# Side-chain chemistry of a minibinder against SepF

The site on the cell division protein SepF from Acholeplasmataceae posed a problem of shape and polarity. It was mostly helical and largely nonpolar, with aromatic rings standing beside small alanine and glycine residues and acidic groups nearby. A binder had to cover this uneven surface without leaving polar groups buried and unpaired.

Target sequence: MGFFSKSKQQTTRELPNYQKESITNSFERIIFEHITTDEDEYIMTLAQELLSGNPLVLNFEEQSPDSANKIMAFLSGVIFAVEGQIVQISQKVFLFAREQDFKDGTLKQFIDEYKE

Starting design, a helical minibinder of 86 residues: NVFEEIADLMAERLKKLEEELEDEEDEEEKMKKLAEAVTQSGDEGFGVVIAKIFYGKDEEAIEEALKNLSDLFKKLIELLIKKLKQ

Predicted structure:
Amino acid sequence: MGFFSKSKQQTTRELPNYQKESITNSFERIIFEHITTDEDEYIMTLAQELLSGNPLVLNFEEQSPDSANKIMAFLSGVIFAVEGQIVQISQKVFLFAREQDFKDGTLKQFIDEYKE
Amino acid sequence: NVFEEIADLMAERLKKLEEELEDEEDEEEKMKKLAEAVTQSGDEGFGVVIAKIFYGKDEEAIEEALKNLSDLFKKLIELLIKKLKQ
């Protein structure tokens, strides 16, 4: 079949530079962090990102249980405040997002694909 | 201020939950439903601590929960309490 002449053409090919300007979905705003510290100041930066509408995907594989629990306990409080969710997507990797950030379905799709 | 914003949102949510349950005549059932709403994830972290502090009846468990909080978490709880008293 011919290039780009079909109505079934995917969006990924036409205007890659404009994808950031046209739509910013919740998946595109995910901040991926490999956690290396439990300093209070760092934990507060994570909380600020979450409140700003940037979902977090945090990998705790390099953290001791005590350090991971410190961070998880505080962020679960932030999640309570914004009526969000914490989703364990693998043994030491968790997604955090506000309630409204789940509404466009892109986080659910990411979670489903990650677990597979 | 991130602490203020978080505490404001927490206080707003707690007040809303209490309002939704104000028709519950059985005080013990009301406190159970409030504690369950706060601990929605079934997790032993933040939700359990909040449930023990604000809706629990066991003073020894409350004191132990407060003792084991990190300094950062404790600051947030103290600010939350202030905002709930208004």

Every structure and effect described here was computed, and none was measured. Each trial altered the best design so far, called the parent, which was replaced only when a variant ranked higher. All substitutions were in the binder.

## 1. Arg13→Lys + Phe46→Ser

Arg13→Lys + Phe46→Ser ranked far lower than the starting design, and no reliable complex was predicted. In the parent, Arg13 on helix 1 hydrogen-bonded to the backbone of target Phe80, while Phe46 on helix 3 covered target Ser76, Gly77 and Phe80. Serine would leave much of that surface bare, although the two effects could not be separated.

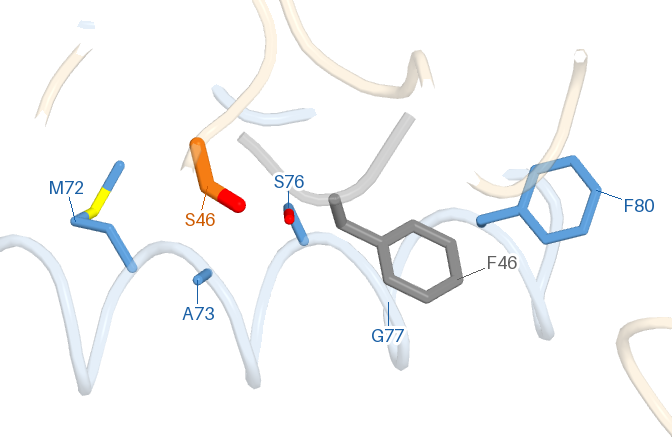
Phe46→Ser laid onto the parent's pose near target Ser76, Gly77 and Phe80, with the old side chain gray, the new one orange and target residues blue. Here and below, any dashes link polar atoms that lie close in one sampled model; a bond that most other predictions lack is treated as absent in the text.

## 2. Arg13→Lys + Leu76→Val

The pair Arg13→Lys + Leu76→Val was predicted to be harmful. Lysine kept arginine's hydrogen bond and its packing against target Phe80 and Glu83. Valine, on helix 5, still touched target Phe74 as leucine had, but binder Phe3 lost contact with that ring. Looser packing there may have contributed, though neither substitution was isolated.

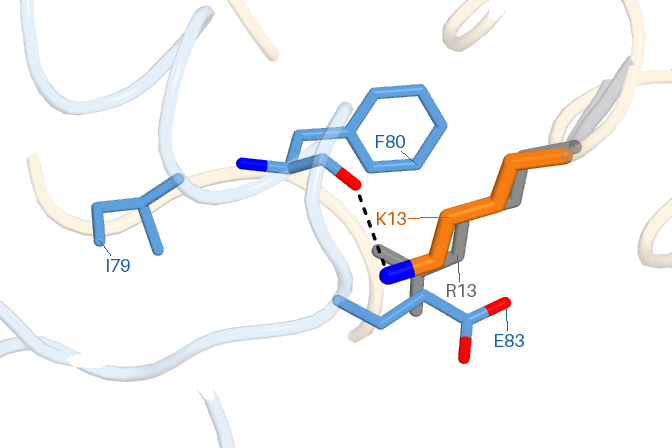
Arg13→Lys beside target Ile79, Phe80 and Glu83.

## 3. Phe46→Gln

Phe46→Gln ranked lower on its own. The binder's position on the target became uncertain. A flexible, polar amide was probably a poor replacement for a flat ring over target Gly77, where the absence of a side chain leaves room for a broad nonpolar group.

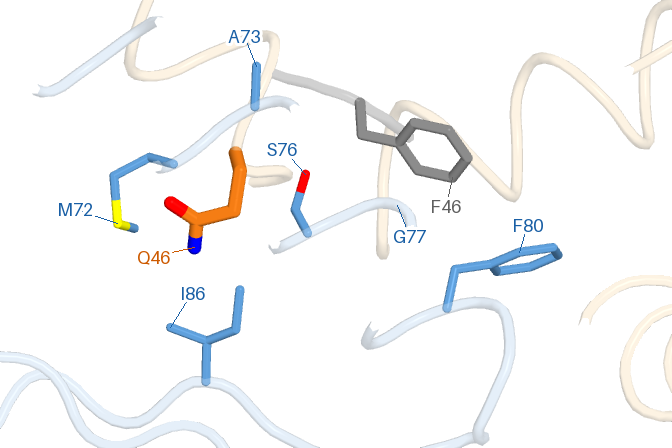
Phe46→Gln laid onto the parent's pose near target Ser76, Gly77 and Phe80.

## 4. Phe3→Val + Ile6→Phe

With Phe3→Val + Ile6→Phe, the design ranked much lower and had no dependable binding mode. On helix 1, Phe3 had rested against target Met44 and Phe74, and Ile6 against target Leu51. Moving the bulk one turn along the helix may have opened a gap at one position and crowded the other.

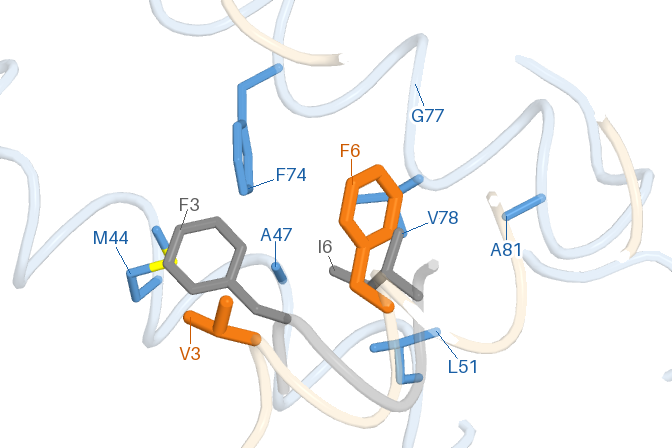
Phe3→Val + Ile6→Phe near target Met44, Leu51 and Phe74.

## 5. Leu14→Lys

Leu14→Lys was predicted to be very harmful. Leu14, on helix 1, had been among the side chains surrounding target Phe80, and the variant could not be placed with confidence. Lysine probably brought a charge into a nonpolar cluster that offered it no partner.

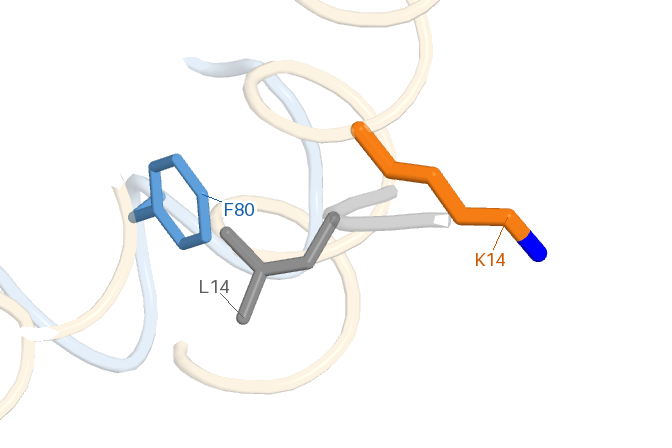
Leu14→Lys laid onto the parent's pose beside target Phe80.

## 6. Val38→Lys

Val38→Lys probably ranked lower, though the result was uncertain. Valine on helix 2 had touched target Phe80, whereas lysine made no lasting contact with the target. Binder Arg13 and Lys16 gained salt bridges to target Glu83, but binder Ile6 and Leu9 lost their packing on target Leu51 and Ala81. The ion pairs apparently did not make up for the lost nonpolar contact.

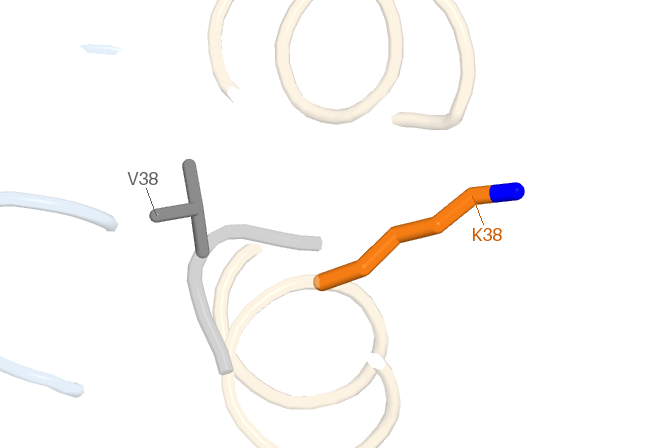
Val38→Lys with the old binder laid onto the new pose, where no target residue is near enough to be drawn.

## 7. Ile6→Leu + Arg13→Ile

A much lower rank followed Ile6→Leu + Arg13→Ile, and the model settled on no convincing complex. An isoleucine side chain cannot donate the hydrogen bond that Arg13 made to the backbone of target Phe80. Leucine also changed the branching beside target Leu51, so either substitution could have been responsible.

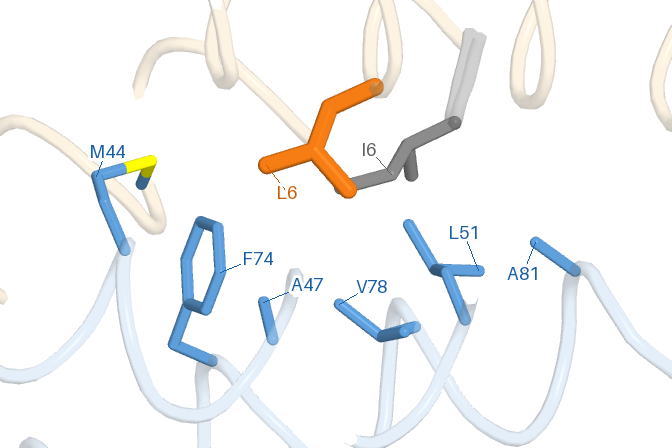
Ile6→Leu near target Leu51, Phe74 and Val78.

## 8. Leu9→Val + Leu76→Ile

Leu9→Val + Leu76→Ile ranked far below the parent, with no trustworthy pose. The leucines had packed against target Ala81 and Phe74, respectively. Both replacements branch close to the backbone, which suits helices less well and may have spoiled the fit despite preserving nonpolar character.

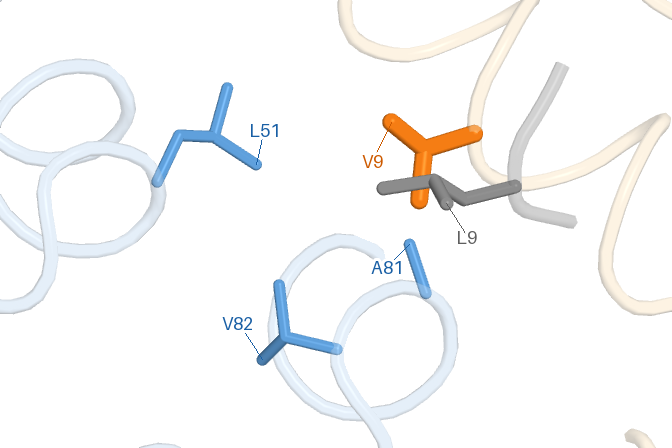
Leu9→Val near target Leu51, Ala81 and Val82.

## 9. Leu76→Tyr

The single substitution Leu76→Tyr was predicted to be strongly harmful. Leucine had fitted against target Phe74, but with tyrosine the interface could not be modelled reliably. The space may have been too tight for a ring, or unable to satisfy its hydroxyl.

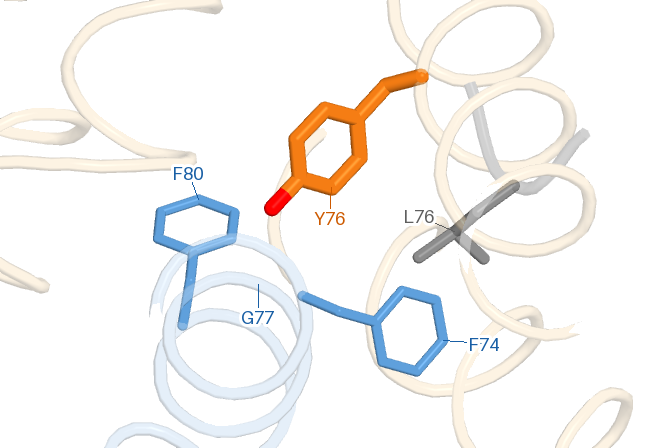
Leu76→Tyr laid onto the parent's pose near target Phe74, Gly77 and Phe80.

## 10. Val2→Ala

Val2→Ala was predicted to be harmless, ranking about level with the parent, which was retained. At the start of helix 1, alanine kept valine's contact with target Gln48 but no longer reached target Met44. Binder Glu5 also left target Leu51. These peripheral contacts seemed to matter little.

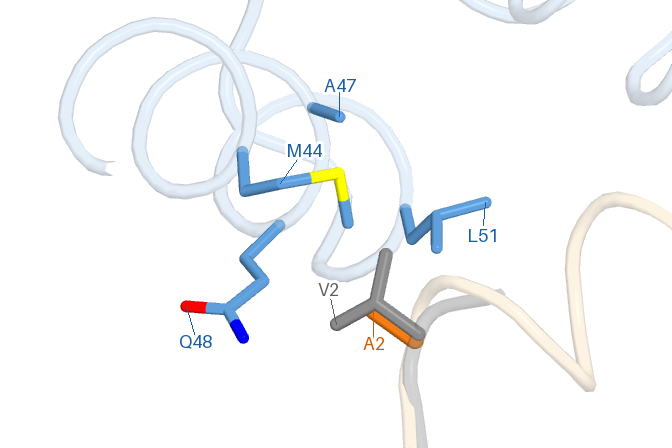
Val2→Ala near target Met44, Gln48 and Leu51.

## 11. Arg13→Gln + Leu72→Phe

The design carrying Arg13→Gln + Leu72→Phe ranked far lower and lacked a well-defined pose. Leu72, on helix 5, had nestled among target Asp40, Ile43, Met44 and Phe74, where a rigid ring may not have fitted. Glutamine, shorter than arginine and uncharged, may also have failed to reach the backbone of target Phe80.

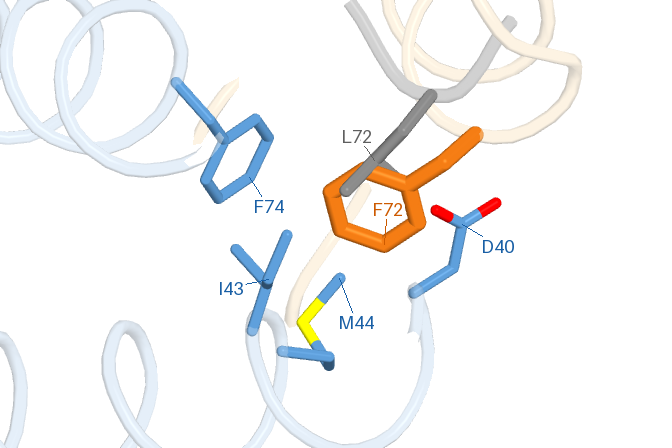
Leu72→Phe among target Asp40, Ile43, Met44 and Phe74.

## 12. Phe3→Met

Phe3→Met ranked higher and became the parent. Methionine touched the same target residues as phenylalanine, Met44 and Phe74, so the contacts alone did not explain the gain. Its flexible chain may have settled against them more comfortably.

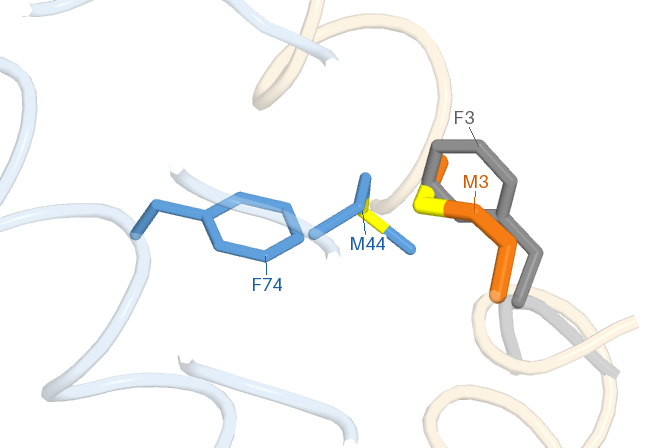
Phe3→Met beside target Met44 and Phe74.

## 13. Ile62→Arg + Phe73→Asn

Ile62→Arg + Phe73→Asn was predicted to be very helpful, and both substitutions were carried forward with Met3. Position 62, on helix 4, had no persistent target contact before or after. On helix 5, Phe73 had packed against target Ala73 and Phe74. Asparagine stayed against Phe74 and hydrogen-bonded to the backbone of Ala73.

Binder Met10 gained contact with target Gly77, and binder Ile50 with target Phe80, while binder Leu17 and Ser70 drew away from target Phe80 and Lys70, respectively. The new hydrogen bond was a plausible source of the gain, but an indirect contribution from Arg62 could not be excluded.

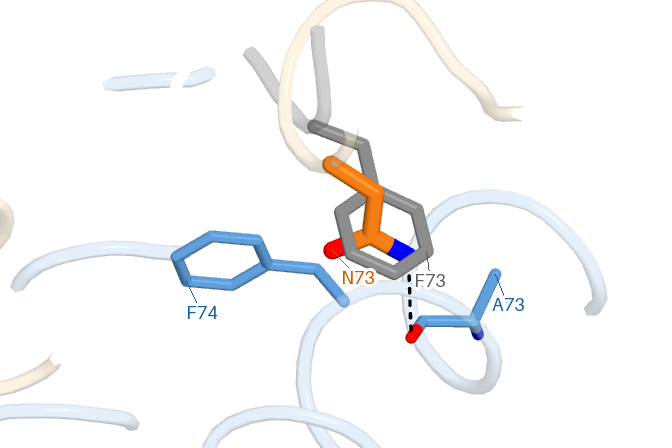
Phe73→Asn beside target Ala73 and Phe74.

## 14. Phe46→Ser + Leu72→Glu

Against the new parent, Phe46→Ser + Leu72→Glu ranked much lower. Ser46 formed a backbone-to-backbone hydrogen bond with target Ala73 but gave up the packing on target Ser76, Gly77 and Phe80. Glu72 lost target Ile43 and Met44 and put a negative charge near target Asp40. Binder Asn73 lost its hydrogen bond too. New contacts from binder Leu17 and Ser41 to target Phe80 and Ile79 apparently could not offset the lost packing and likely repulsion.

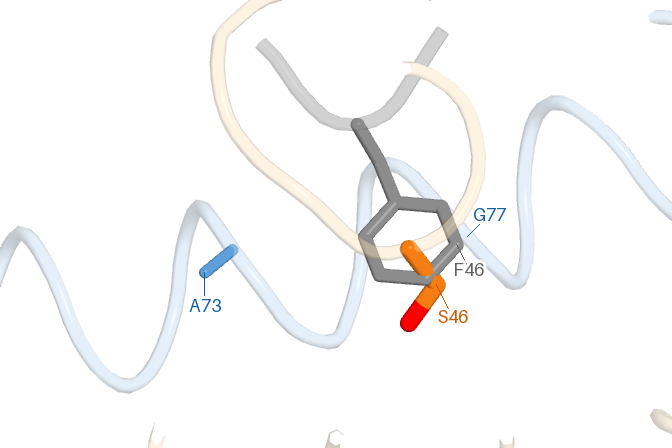
Phe46→Ser near target Ala73 and Gly77, with the old binder laid onto the new pose.

## 15. Met3→Val

Met3→Val was predicted to be highly harmful. Valine still touched target Met44 but fell short of target Phe74, which both methionine and phenylalanine had reached. Length therefore seemed important here, and this substitution could have accounted for much of the decline in trial 4.

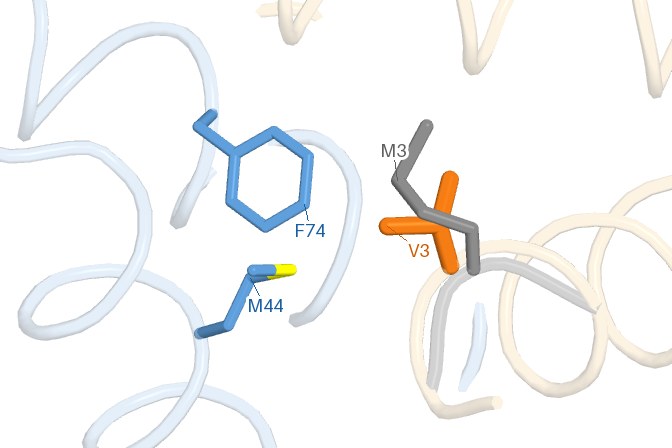
Met3→Val beside target Met44 and Phe74.

## 16. Arg13→Lys + Phe46→Leu

Arg13→Lys + Phe46→Leu ranked below the parent. Lysine again preserved arginine's contacts. Leu46 packed on target Ala73 and Gly77, and its backbone hydrogen-bonded to target Ser76, but it missed target Phe80. Binder Met3 lost target Met44, and binder Asn73 switched its hydrogen bond from target Ala73 to the backbone of target Lys70, which binder Ser70 and Leu72 also now touched. The smaller side chain at 46 may have let the binder shift, although a cost from lysine remained possible.

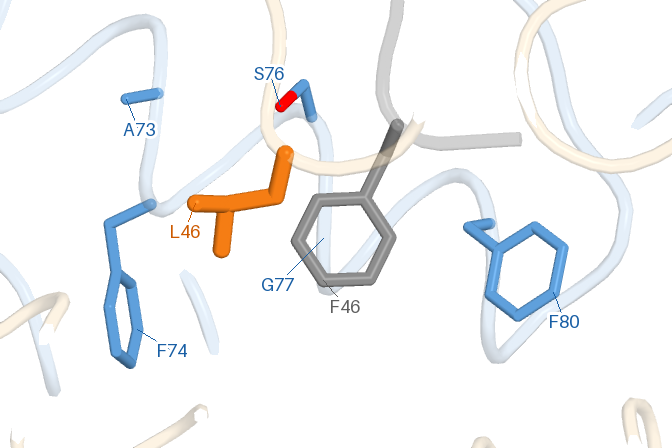
Phe46→Leu near target Ala73, Ser76, Gly77 and Phe80.

## The final design

The best design came from trial 13 and carried Phe3→Met + Ile62→Arg + Phe73→Asn. It ranked far higher than the start, and its interface was predicted with confidence.

Final sequence: NVMEEIADLMAERLKKLEEELEDEEDEEEKMKKLAEAVTQSGDEGFGVVIAKIFYGKDEEAREEALKNLSDLNKKLIELLIKKLKQ

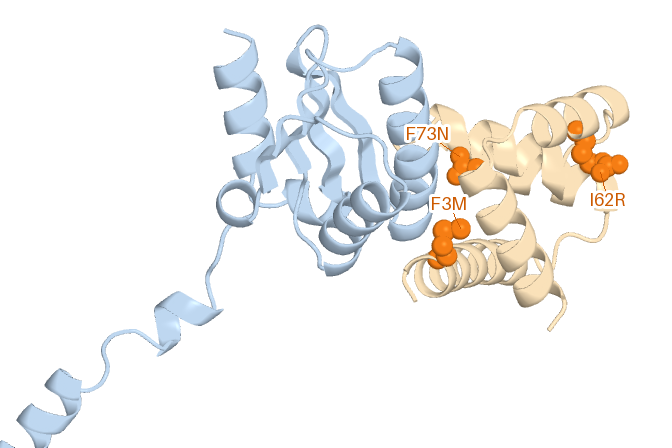
The final complex, with the target pale blue, the binder pale orange and side chains that differ from the start as orange spheres.

## What the predictions favored

The predictions favored nonpolar packing around two target rings. Target Phe80 was surrounded by binder Met10, Leu14, Val38, Phe46 and Ile50, with phenylalanine the preferred residue tried at 46. Target Phe74 was met by binder Met3, Ile6 and Leu72. Position 3 called for a long nonpolar side chain, with methionine ahead of phenylalanine and valine well behind. No variant that replaced Leu72 or Leu76 matched its parent, whereas position 2 tolerated alanine.

The best model paired polar side chains with the target's backbone: binder Arg13 and Asp43 at target Phe80, and binder Asn73 at target Ala73. Asn73 was tested only alongside Arg62, and Arg13 was never changed alone.

The predictions argued against lysine at binder position 14 and probably 38, a small or polar residue at 46, and tyrosine at 76. On the weaker evidence of paired substitutions, they also disfavored an acid at 72, next to target Asp40.